Engineer: The binder covers a mostly helical surface of its target, along with a neighbouring strand and loop. The target is an Arm DNA-binding domain-containing protein from Bacteroidales, possibly just one domain of it.

Its sequence is: MATIKVKFRASSVEMKEGSLYYQVIHNRLARQVHTGYKLFPSEWDAGISEIVMDSGTEGGRRNYLLSVKTALAENLSRLRSIIAQQGCF

The binder is a nanobody that starts as: EVQLVESGGGLVQAGGSLRLSCAASGFTVERNSMTWYRQAPGKEREWVAAIFASGITNYADSVKGRFTISRDNSKNTVYLQMNSLKPEDTAVYYCNVFVIRPSLRGNNYWGQGTQVTVSS

Backbone model:
């Protein structure tokens, strides 16, 4: 059975957005599926693996972050379907 | 092969309307979230609107109420209806999709863009 987690990789360039990816773990093997979605480090809580939107997040940025959350959920469902069809990766 | 082709851009006076199209091939717009971005000269690319596989839509505050994203699944095409255009909307508009393939490889695909110029 595969485990899928959403992970964030910060940019090595200071003040630049980092990237979101999926980590797929099956039989202790890990594979990364990069999404192309970008976040600032302040927009990610690694402890709970969630996008953070507080009262200070501007409306336009908030809408972008909500769209990323929705897209992540849809892509996770698709990823689970692919893995279930193939039995493993 | 995934391809995205934008069209419908042009020159329009402030207050006018344009309808952009994004014709897709190599995947279905019905089953994948589709996004419009725009990029003005000297500025970073800006997220504009999304339509999700579920049919739910979301918009940047700067365009909400003026722009409408929609799709026609039978033509495998996504649209951006732009009304009440402002000079600030001047940009190259790109459509984008993230597709996860059976190989578990995810890719973002971008079209070549279509220029929208709004004159005062």
């Amino acid at each position: 059975m595969a485990t899928i987690k959403v992970k964030f990789r910060a940019s090595s360039v200071e003040m630049k957005e980092g990237s979101l990816y999926y980590q797929v773990i099956h039989n202790r093997l890990a594979r990364q599926v990069h999404t192309g979605y970008k976040l600032f480090p302040s927009e990610w809580d690694a402890g709970i693996s969630e996008i953070v939107m507080d009262s200070g997040t501007e409306g336009g940025r908030r809408n972008y972050l909500l769209s990323v959350k929705t897209a992540l959920a849809e892509n996770l469902s698709r990823l689970r379907s692919i893995i279930a069809q193939q039995g493993c990766f | 092969e995934v391809q995205l082709v934008e069209s419908g851009g042009g020159l329009v006076q402030a207050g006018g309307s344009l309808r952009l199209s994004c014709a897709a091939s190599g995947f279905t717009v019905e089953r994948n979230s589709m996004t419009w971005y725009r990029q003005a000269p000297g500025k970073e690319r800006e997220w504009v609107a999304a339509i999700f596989a579920s049919g739910i839509t979301n918009y940047a505050d700067s365009v909400k109420g003026r722009f409408t994203i929609s799709r026609d699944n039978s033509k495998n095409t996504v649209y951006l209806q732009m009304n009440s255009l402002k000079p600030e909307d001047t940009a190259v508009y790109y459509c984008n999709v993230f597709v996860i393939r059976p190989s578990l490889r995810g890719n973002n695909y971008w079209g070549q863009g279509t220029q929208v110029t709004v004159s005062s």

Analyst: The structures and binding effects are all computed, not measured, and may be mistaken. Numbering is sequential along each chain, with no antibody scheme. The binder's CDR2 loop and nearby framework lie along the target helix from N63 to E74. CDR3 covers target L79 and I82 and reaches the stretch from target R31 to T35.

Engineer: The starting design is our reference until something beats it. The first trial makes I100→N and G106→E in CDR3. I100 packs against target N75, L79 and I82, with a backbone hydrogen bond to R78, while G106 grazes target V33 and H34. What is the net effect on binding?

Analyst: A large predicted loss. No reliable pose emerges, so there are no new contacts to read. A polar side chain on a greasy patch may be responsible, or the added glutamate.

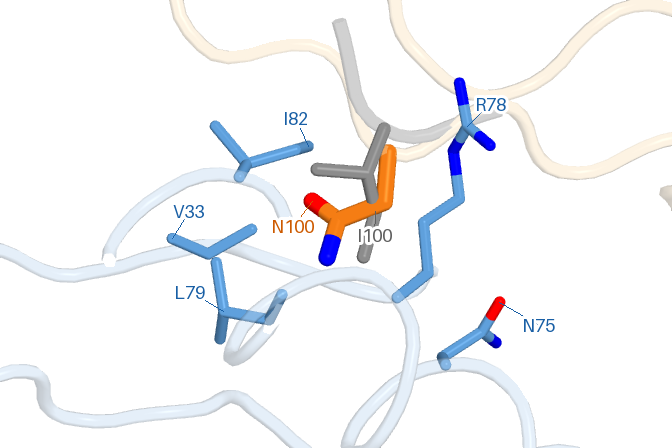
I100→N overlaid on the reference pose, with the old side chain gray, the new one orange, and target N75, R78, L79 and I82 blue. Dashes in these pictures mark polar contacts in a single prediction; the text goes by what most predictions agree on, which may be fewer bonds.

Engineer: Next come N58→Q in CDR2 and F98→L in CDR3. N58 hydrogen-bonds to target S67 and the N63 backbone, and F98 rests on target H34, T35 and N75. Does affinity go up or down?

Analyst: Neither, by prediction, so the reference stays. Q58 lies against target L66 and S67, L98 keeps only target T35, and binder I100 gains target V33. The gains and losses may cancel.

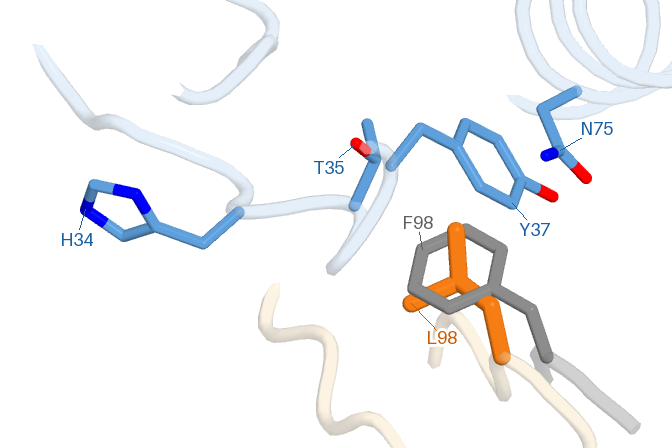
F98→L beside target H34, T35, Y37 and N75.

Engineer: Take F52→Y with I100→Y. F52, in CDR2, covers target S67, T70, A71 and E74, and I100 sits on the patch around target L79. Is the binder less effective?

Analyst: Yes, it is predicted to be far less effective, with no dependable pose. Tyrosine may be too bulky at one or both sites.

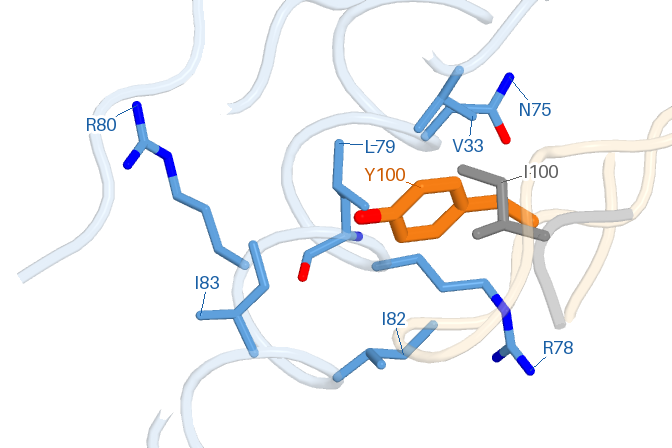
I100→Y overlaid on the reference pose, near target V33, N75, L79 and I82.

Engineer: What is the net effect of S54→K in CDR2 and N108→M in CDR3? S54 brushes target E74, and N108 hydrogen-bonds to the backbone of target T35.

Analyst: A predicted gain, and both edits enter the reference. M108 trades the hydrogen bond for packing on target G36 and Y37, and binder F98 also reaches Y37. K54 still only brushes target E74. Better nonpolar coverage of the loop is a plausible cause, though lysine's charge could contribute.

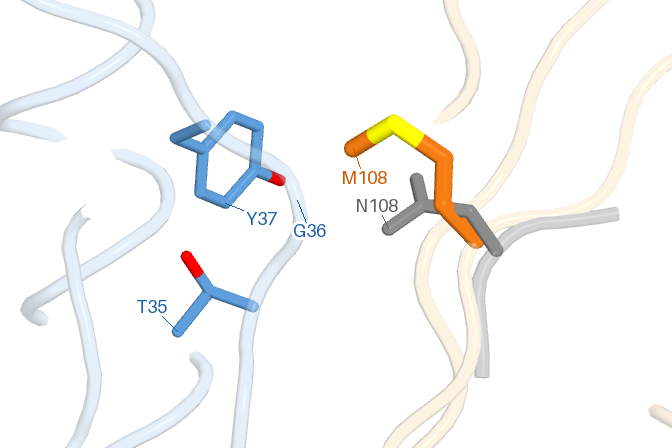
N108→M beside target T35, G36 and Y37.

Engineer: Now F98→I and L104→Q, both in CDR3. F98 contacts target H34, T35, Y37 and N75, and L104 contacts target R31, I82 and I83. Which way does affinity move?

Analyst: Sharply down, in the prediction. I98 keeps target T35 and Y37, Q104 hardly reaches target R31, and binder P102 loses its backbone hydrogen bond to target Q86. Glutamine probably suits the two target isoleucines poorly, although either edit could hurt.

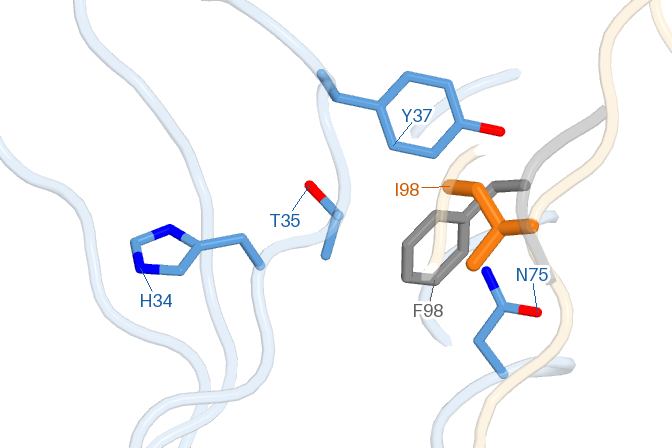
F98→I beside target H34, T35, Y37 and N75.

Engineer: Does F52→R alone weaken the binder? It removes the ring lying across target S67, T70, A71 and E74.

Analyst: Yes, modelled binding is weaker. R52 packs against target T70 and E74 and forms a salt bridge with E74, while binder N58 loses both hydrogen bonds. The salt bridge may not repay the cost of confining a long, charged side chain.

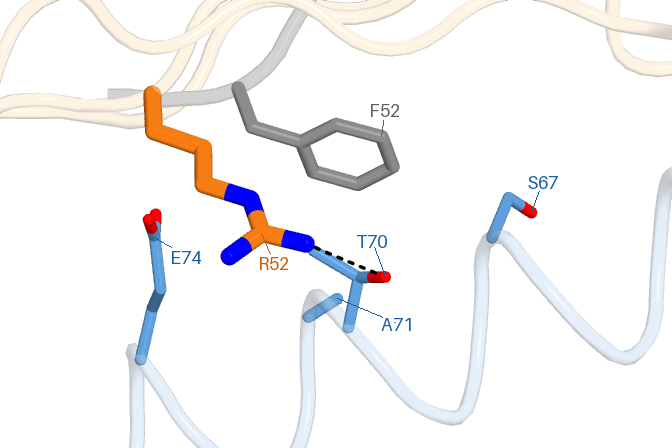
F52→R beside target S67, T70, A71 and E74.

Engineer: And the net effect of F52→S, replacing that same ring on the helix?

Analyst: A computed gain, so S52 joins the reference. Serine only skims target T70 and E74, but binder R31 gains a backbone hydrogen bond to target R78, and binder I100 reaches target V33. Binder N58 again loses its hydrogen bonds, and binder W47 leaves target S67. Since serine beats both phenylalanine and arginine, a small residue may let the binder settle better.

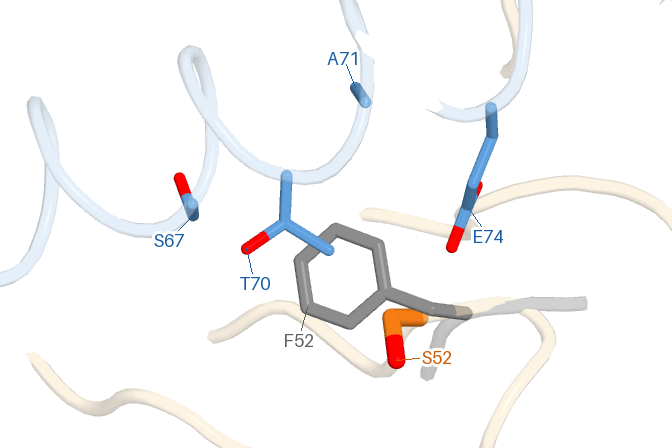
F52→S beside target S67, T70, A71 and E74.

Engineer: Consider R31→K in CDR1 and P102→G in CDR3. The old residues make backbone hydrogen bonds to target R78 and Q86, respectively. Up or down?

Analyst: Neither direction, the prediction suggests, and the reference stands. Both bonds persist, presumably because they depend little on these side chains.

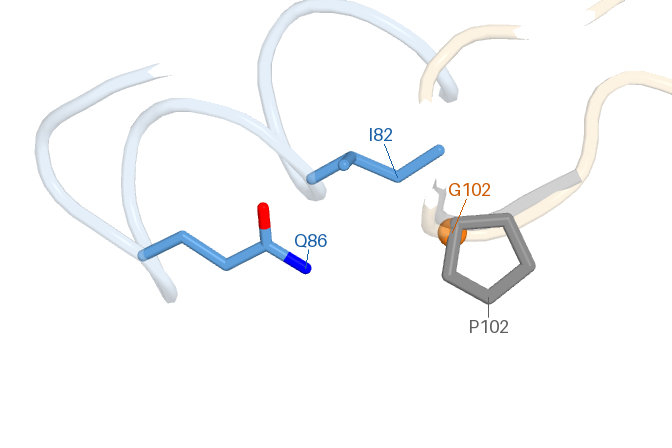
P102→G beside target I82 and Q86.

Engineer: Do I100→Y and R101→M in CDR3 make the binder less effective? I100 now touches target V33, N75 and L79, and R101 just grazes target I82.

Analyst: Yes, predicted binding is much weaker. Y100 keeps those contacts and adds target Y22, while M101 has no stable partner. Bonds around target E74 and R78 rearrange, and binder F98 loses target Y37. The larger ring may disturb its neighbours, so extra contact need not mean a better fit.

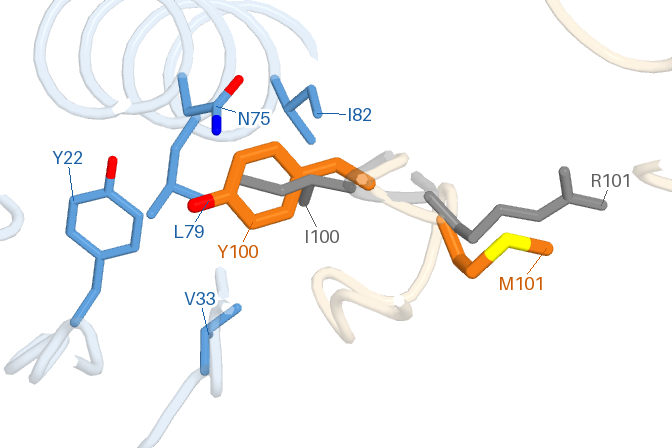
I100→Y and R101→M with target Y22, V33, N75, L79 and I82.

Engineer: What do P102→V and S103→D do overall? These CDR3 positions make backbone hydrogen bonds to target Q86 and target R31, respectively.

Analyst: No net effect is predicted, and neither is kept. Both bonds survive, again suggesting that the main chain does the work here.

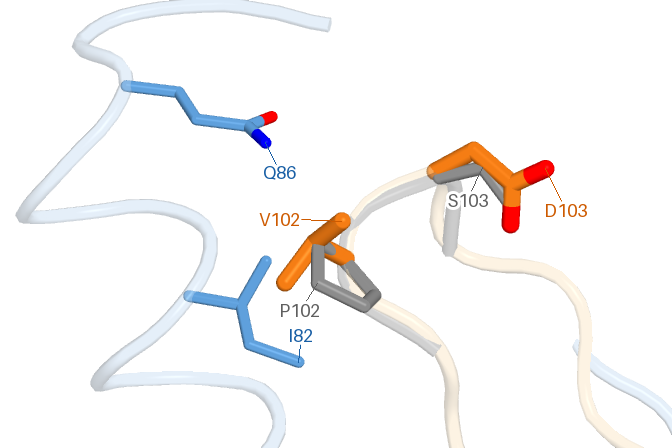
P102→V and S103→D with target I82 and Q86.

Engineer: Next are N58→F and L104→I. N58 now rests against target N63 and S67, and L104 against target R31, I82, I83 and F89. Does affinity rise or fall?

Analyst: It is predicted to rise, and both edits carry forward. F58 spreads over target L66, S67 and T70, while I104 keeps target R31 and I82. Binder S52 and the K54 backbone take over from binder S33 in bonding to target E74, and binder I100 leaves target V33. An aromatic face on the helix plausibly helps, but neither edit is tested alone.

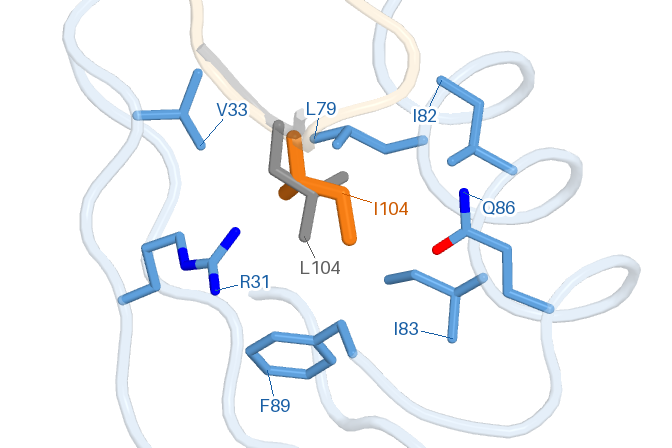
L104→I with target R31, I82, I83 and F89.

Engineer: Is binding poorer with F98→I and S103→G? F98 spans target H34, T35, Y37 and N75, and S103 has its backbone bond to target R31.

Analyst: Yes, poorer as modelled. I98 keeps only target T35 and Y37, G103 loses the bond, and the CDR2 contacts with target T70 and E74 thin out. Leucine at 98 sheds contacts without a net penalty in its trial, so isoleucine's branching or glycine's flexibility may matter more than the missing ring.

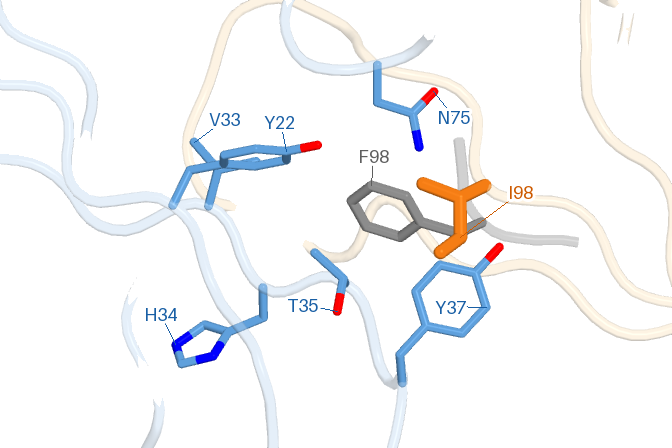
F98→I with target H34, T35, Y37 and N75.

Engineer: What is the net result of Y59→W in CDR2 with G106→V? Y59 makes a backbone hydrogen bond to target N63, and G106 lightly touches target V33 and H34.

Analyst: A predicted loss. W59 keeps the bond and V106 packs against target V33, but binder F98 loses target H34 and binder M108 loses target Y37. A side chain at 106 may nudge CDR3 out of place.

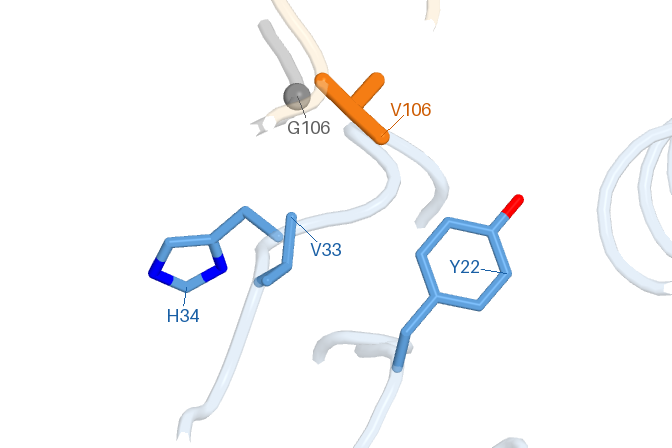
G106→V beside target Y22, V33 and H34.

Engineer: Now R31→Q and K54→R. Binder R31 sits near the like charge of target R78, and K54 has a backbone bond to target E74. Is affinity pushed up or down?

Analyst: Expected affinity is about level, so the reference holds. Q31 hydrogen-bonds to target R78, and R54 keeps the backbone bond. The repulsion between the arginines apparently costs little.

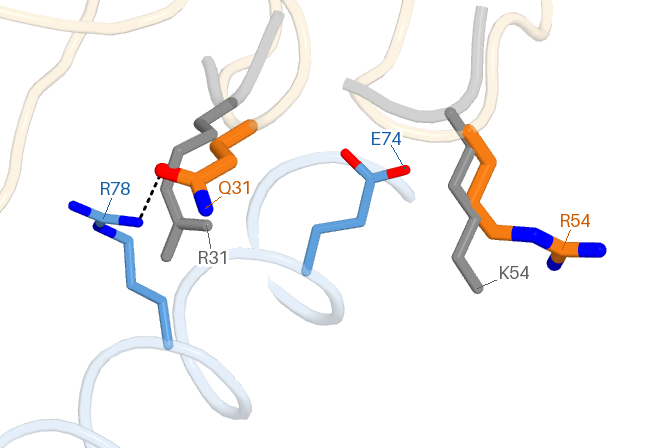
K54→R and R31→Q with target E74 and R78.

Engineer: Do I100→T and S103→T impair binding? I100 lies on target N75 and L79, and S103 bonds through the backbone to target R31.

Analyst: Yes, according to the prediction. T100 retains only target L79, T103 loses the bond, and binder P102 lets go of target Q86, despite some new packing elsewhere. Threonine may be too small and polar at 100, or may distort the loop at 103.

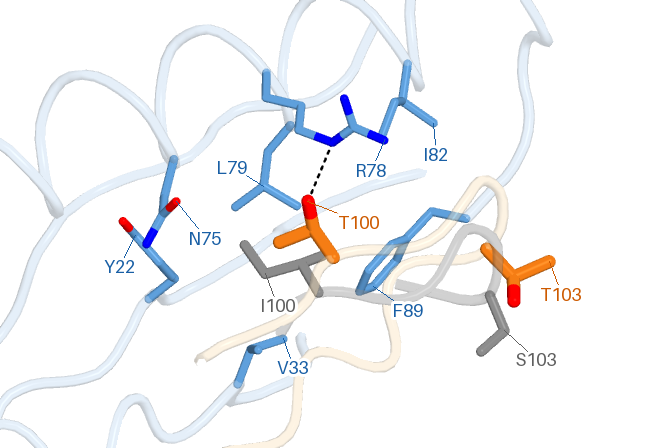
I100→T and S103→T with target N75, L79, I82 and F89.

Engineer: What is the balance for A50→V in CDR2 and N107→T in CDR3? The old residues make only glancing contact, with target S67 and H34 respectively.

Analyst: A net loss in computed binding. V50 presses on target S67, and T107 has no lasting contact. Binder F58 leaves target T70, and bonding to target E74 reverts from binder S52 and K54 to S33. Added bulk at 50 may unseat CDR2.

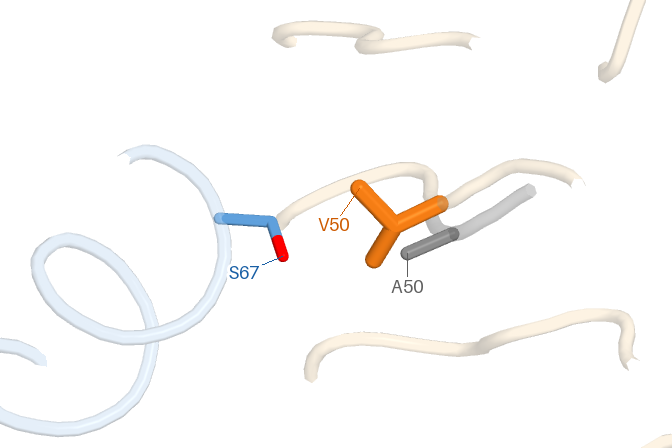
A50→V beside target S67.

Engineer: Suppose R31→Q comes with I100→Y. Binder R31 is near target R78, and I100 rests on target N75 and L79. Up or down?

Analyst: Far down, by prediction. Q31 packs against target R78, Y100 touches target V33 and L79, and binder P102 loses its bond to target Q86. Q31 is tolerated alongside R54, so tyrosine is the likelier cause.

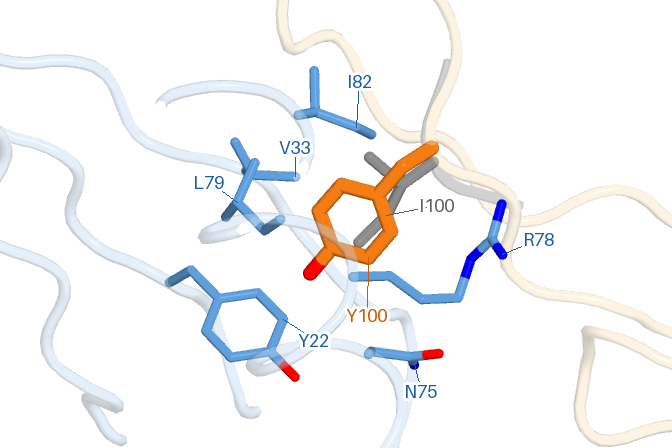
I100→Y with target V33, N75, R78 and L79.

Engineer: Do R31→K and S33→D in CDR1 make the binder less effective? Binder R31 neighbours target R78, and S33 skims target Y37, A71 and E74.

Analyst: Yes, much less effective in the model. K31 scarcely meets target R78, and D33 puts a negative charge beside target E74. The pose shifts, parting binder K54 from target E74 and binder F98 from target Y37. With K31 tolerated earlier, repulsion between the acids is the likely reason.

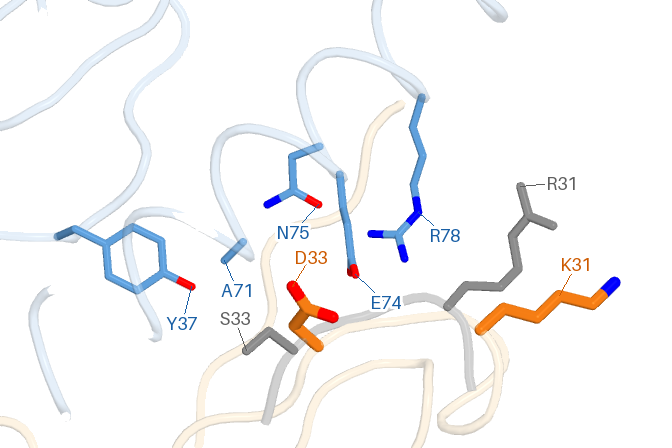
S33→D and R31→K with target Y37, A71, E74 and R78.

Engineer: What is the net effect of R31→Y with A53→Y? Binder R31 lies close to target R78, and A53, in CDR2, has a backbone bond to target E74.

Analyst: A predicted loss. Y31 makes a backbone bond to target R78, Y53 keeps its bond and adds packing on target E74, and binder S33 bonds to E74 too. These contacts don't explain the decline.

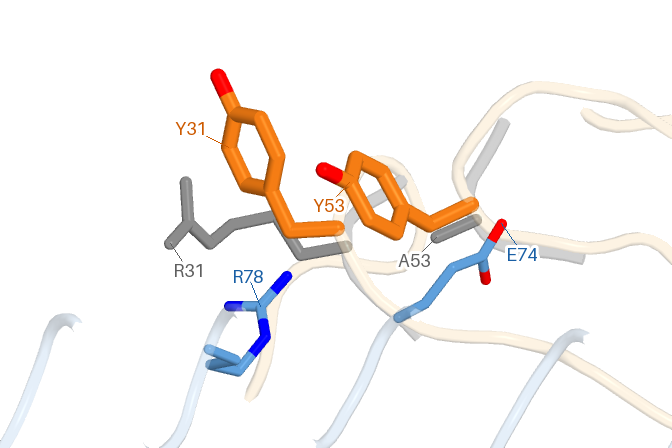
A53→Y and R31→Y with target E74 and R78.

Engineer: Which design comes out best overall?

Analyst: The reference carrying F52→S, S54→K, N58→F, L104→I and N108→M. It has a confidently modelled interface and is predicted to bind far better than the start.

Its sequence is: EVQLVESGGGLVQAGGSLRLSCAASGFTVERNSMTWYRQAPGKEREWVAAISAKGITFYADSVKGRFTISRDNSKNTVYLQMNSLKPEDTAVYYCNVFVIRPSIRGNMYWGQGTQVTVSS

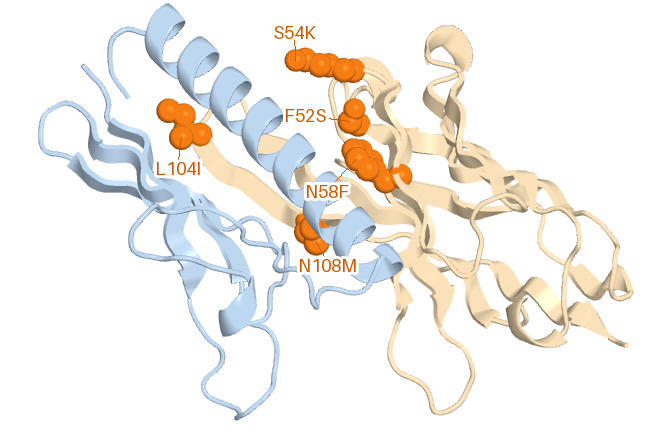
The whole final complex, with the target pale blue, the binder pale orange and the side chains that differ from the start as orange spheres.

Engineer: So what does this target want from a binder?

Analyst: The predictions favor nonpolar CDR3 side chains: F98 and M108 over the target loop around Y37, I100 on target N75 and L79, and isoleucine or leucine at 104 against target R31 and I82. Binder positions 102 and 103 tolerate some change where their backbone bonds survive.

Along the helix, they favor a small serine at binder 52, CDR2 hydrogen bonds to target E74, and F58 across target L66, S67 and T70, with framework W47 and D61 covering the helix's start. Of the retained edits, only F52→S has its benefit isolated.

They argue against tyrosine or small polar residues at binder 100, glutamine at 104, arginine at 52, an acid at 33, and extra bulk at 50 or 106, though most of those warnings rest on paired edits.